# Mutating a nanobody against a helix-turn-helix regulator

An arginine, flanked in its helix by a glutamate and an isoleucine, marks the surface examined here. The target is a helix-turn-helix transcriptional regulator from Bacillota, possibly just one domain of it, and the binder is a nanobody. Every structure and every effect on binding described here is a computer prediction, and none is measured.

Target: MALSDEIILIRKKGYCTQVEFAERIGVSFSTVNRWETGKMSPNVSTMKRLKAYCDALNIEFGNVEKAWLERESNPDENKENKK

Starting nanobody: QVQLQESGGGLVQAGGSLRLSCAASGNISRILWTGWYRQAPGKERELVASILSDGDTDYADSVKGRFTISRDNAKNTVYLQMNSLKPEDTAVYYCAAPAAVPRGRGGSGFVPYLYWGQGTQVTVSS

This is the structural model for those sequences.
């Protein structure tokens, strides 16, 4: 599955809206929306927040991590998350 | 459990600046991140800025370049520096922190529980 689909699945397994999901992982609503529409990939920092969320809920993280690592080979998609 | 106390709100003219503070106390070792939310009358609450325990930050698009979140670990206090304020920034600002708490009996895993402060009013006049 695409990275965006894996992120949507994590949110749905937590039974939450995009707004609630953003609150629980500590990112903006617009960031979640861009992830789920495939317009942006999480950076390392936001992947840490997502992993902490998954670990807290016992949601499997491996598929989203695999998809993220495959998408990270295209760094131009992560330009906005650069410090 | 965690307690959060906001301060620094007030009335300011457009173009002005305010600095909000959020002091954390209690069992703060499990705080995953600290953030500022705001809610204007008749609108849904939105995240404005957040700071992860390792110092990484995120901002709503509407405040990027104008607001800065920071933390003083010695004081367990998170700040929101708000510059170039606009009337649309008028809202009650809330400090929030999701802390991981144990799942009920059994003790395996954790649940992100959201602690909120009382809110501080920011009013930006034109």
């Amino acid at each position: 599955m695409a990275l965006s689909d894996e992120i949507i699945l994590i949110r749905k397994k937590g039974y939450c809206t995009q707004v609630e999901f953003a609150e629980r992982i500590g990112v903006s609503f617009s960031t979640v929306n861009r992830w789920e529409t495939g317009k942006m990939s999480p950076n390392v920092s936001t992947m840490k927040r997502l992993k902490a969320y998954c670990d807290a809920l016992n949601i499997e993280f491996g598929n989203v991590e695999k998809a993220w690592l495959e998408r990270e080979s295209n760094p131009d998609e992560n330009k906005e998350n650069k410090k | 459990q965690v307690q959060l106390q906001e301060s620094g709100g007030g009335l300011v003219q457009a173009g002005g600046s305010l600095r909000l503070s959020c002091a954390a106390s209690g069992n703060i070792s499990r705080i995953l991140w600290t953030g500022w939310y705001r809610q204007a009358p008749g609108k849904e609450r939105e995240l404005v800025a957040s700071i992860l325990s390792d110092g990484d930050t995120d901002y709503a698009d509407s405040v990027k370049g104008r607001f800065t979140i920071s933390r003083d670990n010695a004081k367990n206090t998170v700040y929101l520096q708000m510059n170039s304020l606009k009337p649309e920034d008028t809202a009650v600002y809330y400090c929030a922190a999701p802390a991981a708490v144990p799942r009920g009996r059994g003790g395996s895993g954790f649940v992100p529980y959201l602690y909120w402060g009382q809110g501080t009013q920011v009013t930006v006049s034109s």

Residues are numbered sequentially along each chain, not by an antibody scheme. Each round mutates the nanobody and compares the result with the parent, the best design so far.

## Round 1: Leu114 to Met

Leu114 lies in CDR3, and its contacts are unknown because the starting design has no reliable placement on the target. The mutation is predicted to stabilize the complex and is carried forward. Met114 rests against the target's Glu23, where its longer, flexible side chain may reach the glutamate's nonpolar stem more easily.

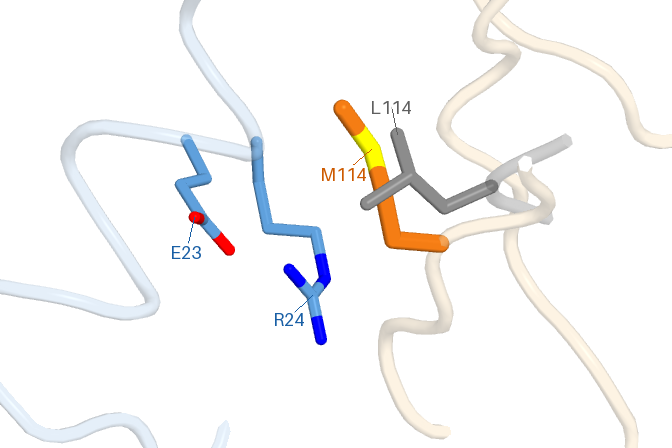
Leu114 to Met near target Glu23 and Arg24, with the old side chain in gray, the new one in orange and target residues in blue. Dashes in these pictures mark polar contacts in a single prediction; the description keeps to bonds found in a majority of the models.

## Round 2: Phe110 to Leu

Phe110, in CDR3, leans on the target's Leu57. The variant scores level with the parent, so Phe stays. Leu110 touches the same residue, suggesting that this hydrophobic contact does not require an aromatic ring.

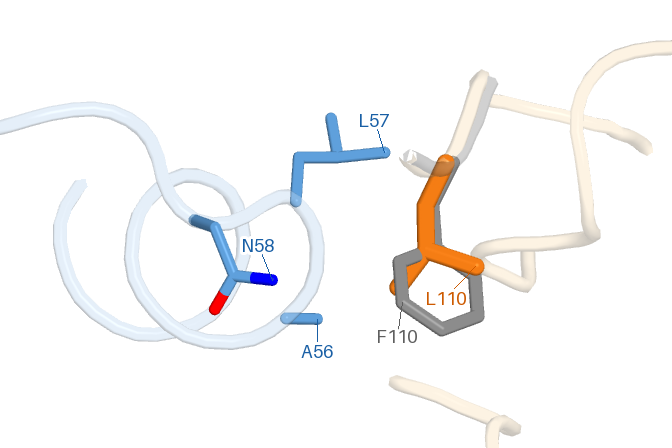
Phe110 to Leu beside target Ala56, Leu57 and Asn58.

## Round 3: Pro112 to Ser

Pro112 of CDR3 nestles among the target's Gly14, Cys16, Arg24, Tyr53 and Leu57. With Ser, the design scores far above the parent and replaces it.

Ser112 keeps contact only with Arg24 and Leu57, but it hydrogen-bonds to the arginine through both backbone and side chain. The binder's Phe110 also reaches target Asn58. A small hydroxyl-bearing residue probably suits the arginine's polar head better than a proline ring does.

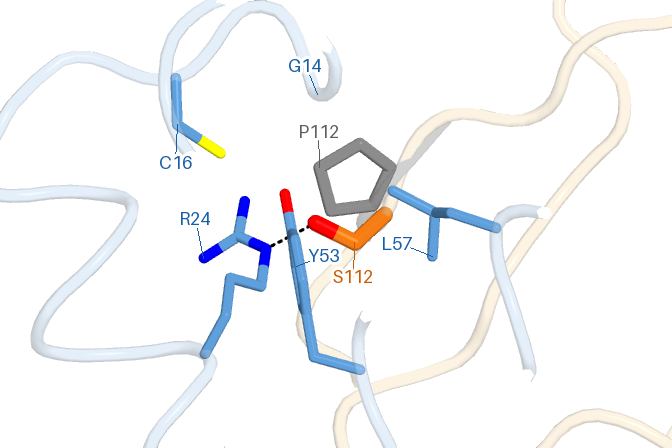
Pro112 to Ser among target Gly14, Cys16, Arg24, Tyr53 and Leu57.

## Round 4: Leu52 to Phe

In CDR2, Leu52 lies against the target's Arg49. Phe is predicted to destabilize the complex and is dropped.

The ring adds contact with target Ala52, and the binder's Asp56 gains a hydrogen bond to target Ser45. However, the binder's Leu32 leaves target Ala56, and its Arg103 leaves target Tyr15. The extra bulk may shift the nanobody at the expense of these other contacts.

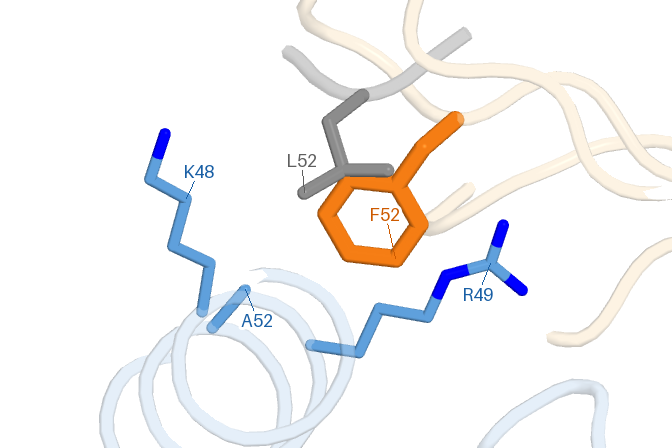
Leu52 to Phe near target Lys48, Arg49 and Ala52.

## Round 5: Leu32 to Phe

Leu32, in CDR1, touches the target's Tyr53 and Ala56. A large stabilization is predicted, and this variant becomes the parent.

Phe32 keeps both partners and extends to target Arg24 and Ala52. The binder's Ser112 stops packing against Arg24 but still hydrogen-bonds to it. The ring likely fills a space between the helices that leucine only partly occupies.

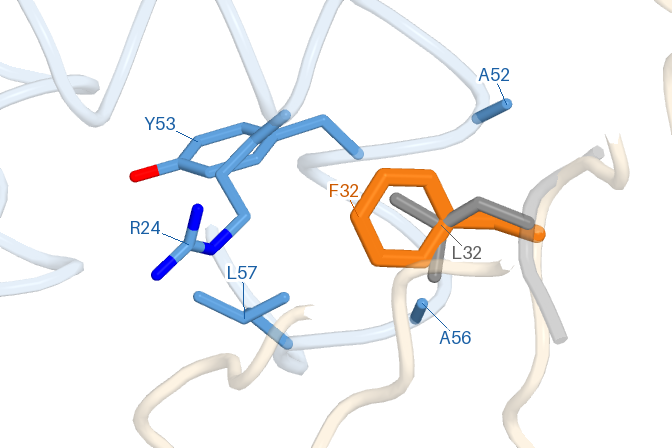
Leu32 to Phe with target Arg24, Ala52, Tyr53, Ala56 and Leu57.

## Round 6: Trp33 to Tyr

Trp33 of CDR1 covers the target's Arg24, Ile25 and Gly26 and hydrogen-bonds to the Arg24 backbone. The Tyr variant scores below the parent and is discarded.

Tyr33 still covers Ile25 and Gly26, but it leaves Arg24 and bonds to the backbone of target Glu23 instead. The binder's Phe32 trades target Ala52 for Leu57. Losing the hold on Arg24 is a plausible cause.

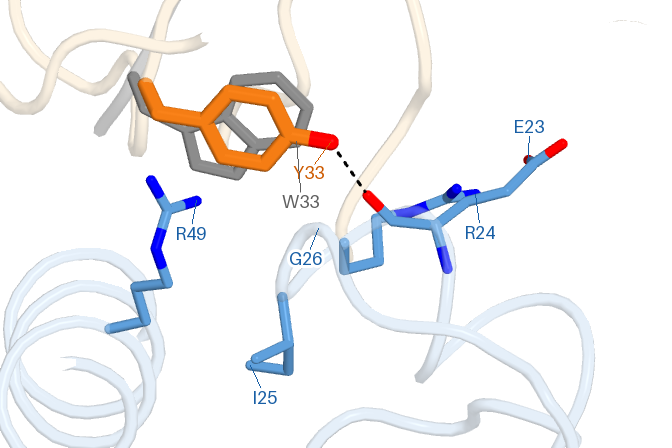
Trp33 to Tyr along target Glu23, Arg24, Ile25 and Gly26.

## Round 7: Leu52 to Gln

The parent still has Leu52 in CDR2, resting on the target's Arg49. The prediction is a less stable complex, so Leu remains.

Gln52 touches the same arginine, and the binder's Ser112 regains its packing against target Arg24. These contacts do not explain the decline. Taken with the Phe result, it suggests that the position prefers a medium-sized nonpolar side chain.

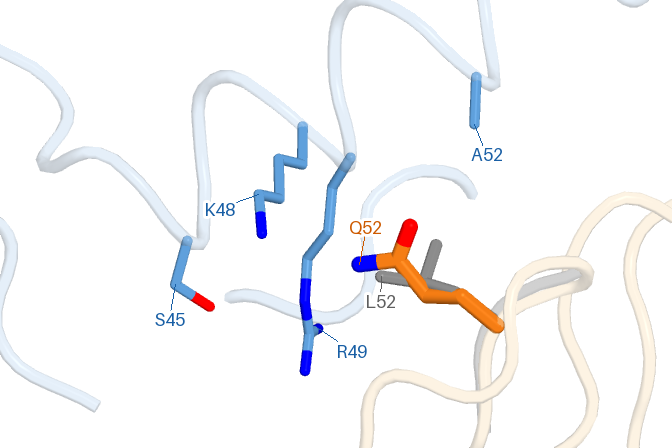
Leu52 to Gln near target Ser45, Lys48, Arg49 and Ala52.

## Round 8: Asp58 to Arg

Asp58, in CDR2, only grazes the target's Arg49 and Lys83. Reversing its charge leaves predicted stability about unchanged, and the parent stands.

Arg58 hydrogen-bonds to target Ser45 and Thr46 and lies against Arg49, which also gains a salt bridge with the binder's Asp56. Repulsion between the closely spaced arginines may cancel these gains.

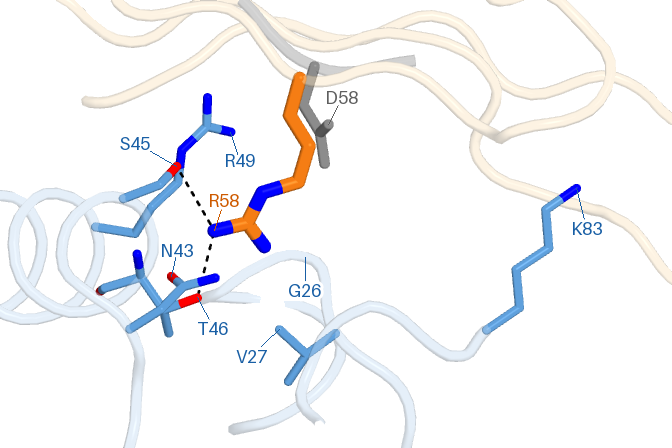
Asp58 to Arg near target Ser45, Thr46, Arg49 and Lys83.

## Round 9: Arg30 to Leu

Arg30 of CDR1 donates a hydrogen bond to the backbone of the target's Ala56. Leu scores below the parent and is not kept.

Leu30 finds no lasting partner. The binder's Phe32 also loses target Arg24, and its Ala100 loses target Leu57. A long hydrogen-bond donor probably secures this helix end in a way that leucine cannot.

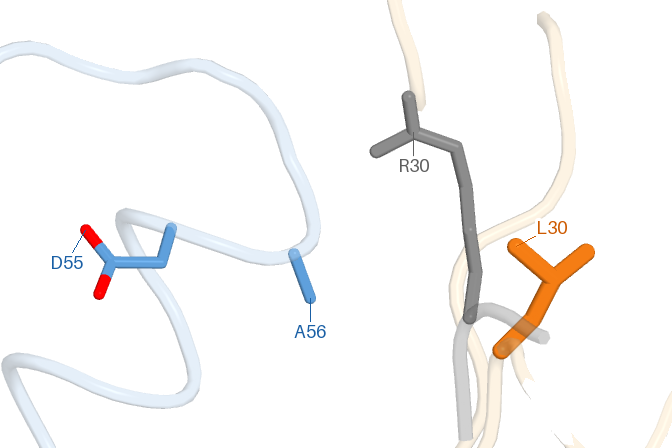
Arg30 to Leu beside target Asp55 and Ala56.

## Round 10: Arg103 to Tyr

Arg103, in CDR3, lies against the target's Tyr15. Neither stabilization nor destabilization is predicted, so Arg stays. Tyr103 meets the same ring, which suggests that either flat group can serve and that the charge is dispensable.

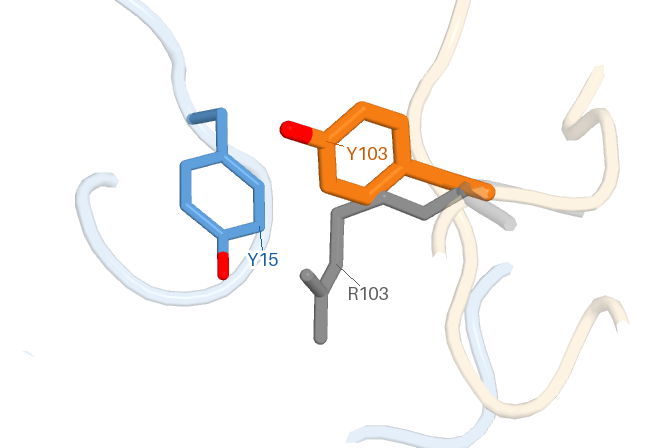
Arg103 to Tyr against target Tyr15.

## Round 11: Trp33 to Arg

Trp33 in CDR1 spans the target's Arg24, Ile25 and Gly26, with a hydrogen bond to the Arg24 backbone. The variant scores about even with the parent, and Trp is retained.

Arg33 bonds to the backbones of target Glu23, Arg24 and Ile25 and touches Arg49. The binder's Phe32 loses target Arg24, and its Ser50 loses a hydrogen bond to Arg49. Trp and Arg both reach the Arg24 backbone whereas Tyr does not, so that bond may matter more than aromaticity.

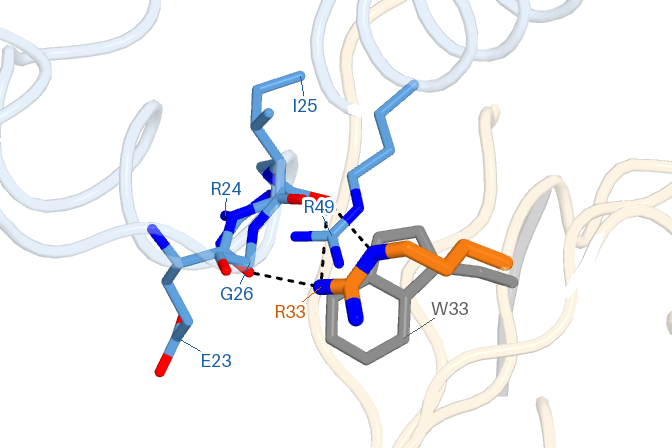
Trp33 to Arg with target Glu23, Arg24, Ile25, Gly26 and Arg49.

## Round 12: Ala100 to Gly

Ala100 of CDR3 sits against the target's Ala56 and Leu57. Removing its methyl group makes little predicted difference, and the parent is kept. Gly100 only brushes those residues, but a new hydrogen bond from the binder's Arg30 to target Asn58 may compensate.

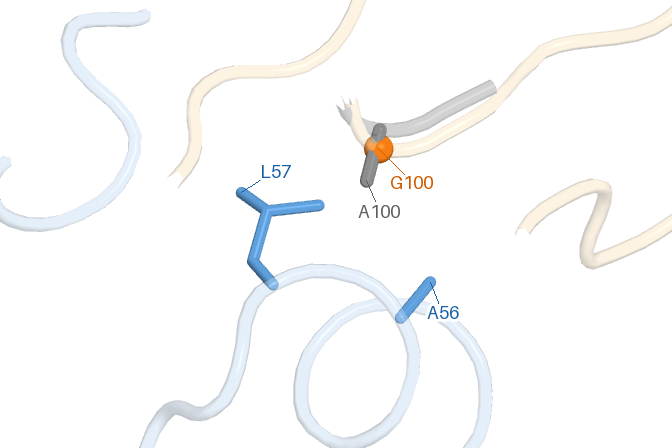
Ala100 to Gly beside target Ala56 and Leu57.

## Round 13: Pro98 to Ser

Pro98, in CDR3, presses against the target's Arg24. Ser is predicted to destabilize the complex severely and is rejected. The variant has no dependable binding position, so its contacts cannot be read. Proline may both support the arginine and hold the loop in shape.

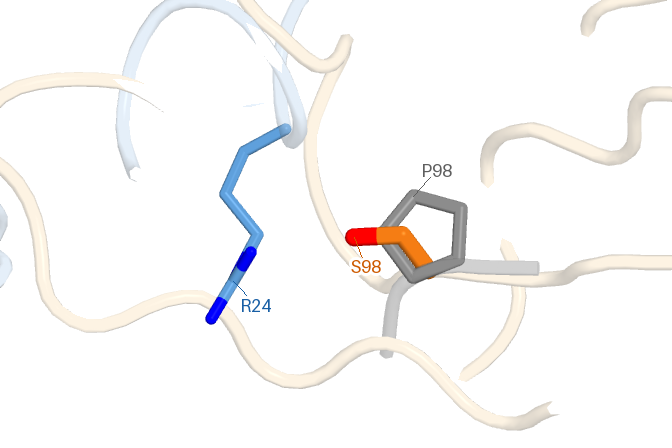
Pro98 to Ser near target Arg24, with the variant laid onto the earlier design's pose.

## Round 14: Ser112 to Tyr

Ser112 in CDR3 hydrogen-bonds to the target's Arg24 and touches Leu57. With Tyr, the design scores far below the parent, so Ser stays. No trustworthy placement emerges. Tyrosine also has a hydroxyl, but its ring is probably too large for this space.

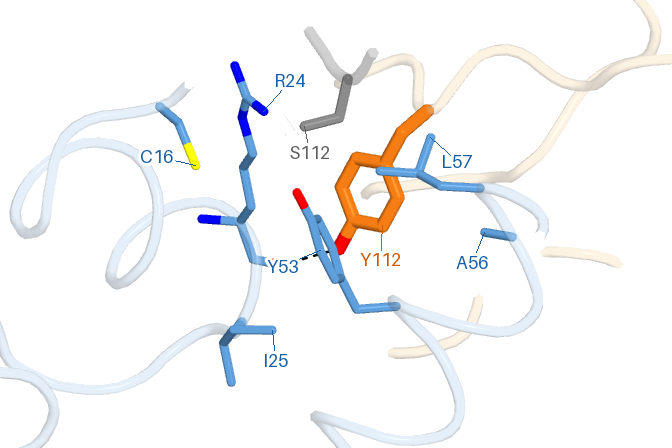
Ser112 to Tyr among target Cys16, Arg24, Tyr53 and Leu57.

## Round 15: Phe110 to Pro

Phe110 of CDR3 now contacts the target's Leu57 and Asn58. Pro is predicted to destabilize the complex and is set aside.

Pro110 keeps only Leu57, while the binder's Phe32 loses target Arg24 and its Ala100 loses target Leu57. Since Leu was tolerated here in an earlier parent, proline's short reach or constrained backbone is a likelier cause than the missing aromatic ring.

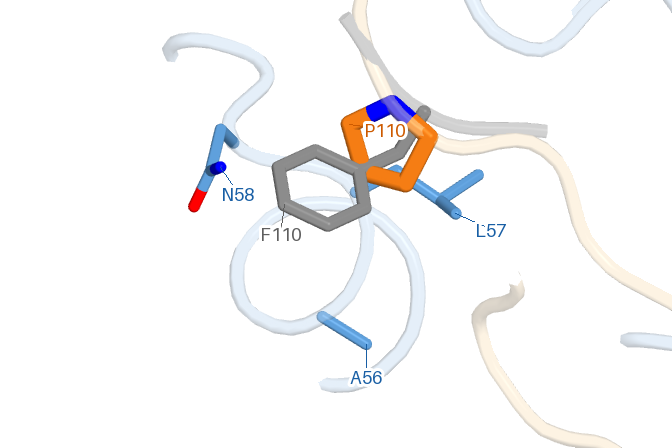
Phe110 to Pro beside target Ala56, Leu57 and Asn58.

## Round 16: Ser112 to Leu

Ser112, in CDR3, retains its hydrogen bond to the target's Arg24 and its contact with Leu57. The Leu variant falls far below the parent and is not adopted.

Leu112 touches target Arg24, Tyr53 and Leu57 and bonds to Arg24 through its backbone, but it has no hydroxyl. The binder's Arg45 gains a salt bridge to target Glu23, yet its Arg30, Phe32 and Ala100 lose target Ala56, Arg24 and Leu57, respectively. The larger side chain probably crowds the site, and the results for Pro, Tyr and Leu together point to a need for something small and polar.

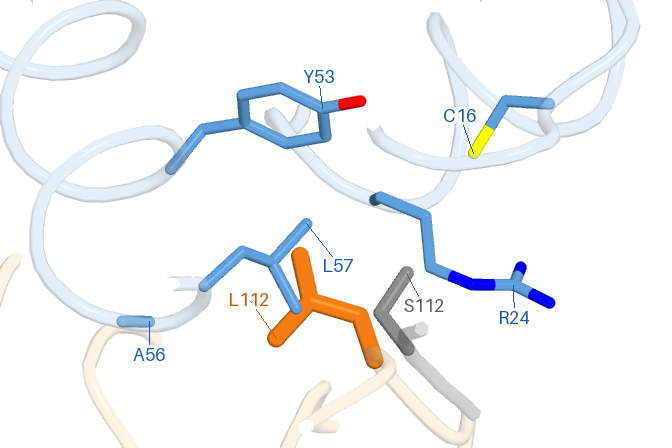
Ser112 to Leu among target Cys16, Arg24, Tyr53, Ala56 and Leu57.

## The resulting design

The best design is the parent from round 5, carrying Leu114 to Met, Pro112 to Ser and Leu32 to Phe. It scores far above the starting nanobody, and its interface is predicted with confidence.

Final nanobody: QVQLQESGGGLVQAGGSLRLSCAASGNISRIFWTGWYRQAPGKERELVASILSDGDTDYADSVKGRFTISRDNAKNTVYLQMNSLKPEDTAVYYCAAPAAVPRGRGGSGFVSYMYWGQGTQVTVSS

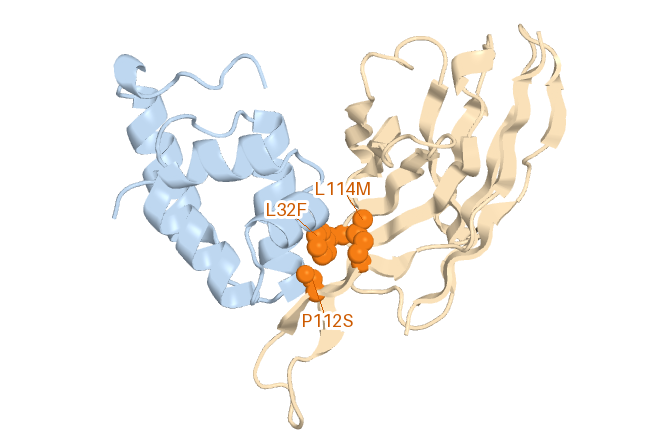
The whole final complex, with the target in pale blue, the binder in pale orange and side chains that differ from the start as orange spheres.

## What this target wants from a binder

The predictions favor surrounding the target's Arg24. On the binder, that means a small hydrogen-bonding Ser at 112, an aromatic Phe at 32, Pro at 98, and a residue at 33 that reaches the arginine's backbone, as Trp and Arg do.

Around this core, they favor binder Met114 against target Glu23, Leu52 against target Arg49, and Arg30 bonded to the backbone of target Ala56. Binder position 110 accepts Phe or Leu against target Leu57, and the substitutions tried at 58, 100 and 103 change little.

The predictions argue most strongly against bulk at binder position 112 and against Ser at 98. They also disfavor Leu at 30, Tyr at 33, Phe or Gln at 52, and Pro at 110. Extra contacts at one position are a poor guide when established contacts elsewhere are lost.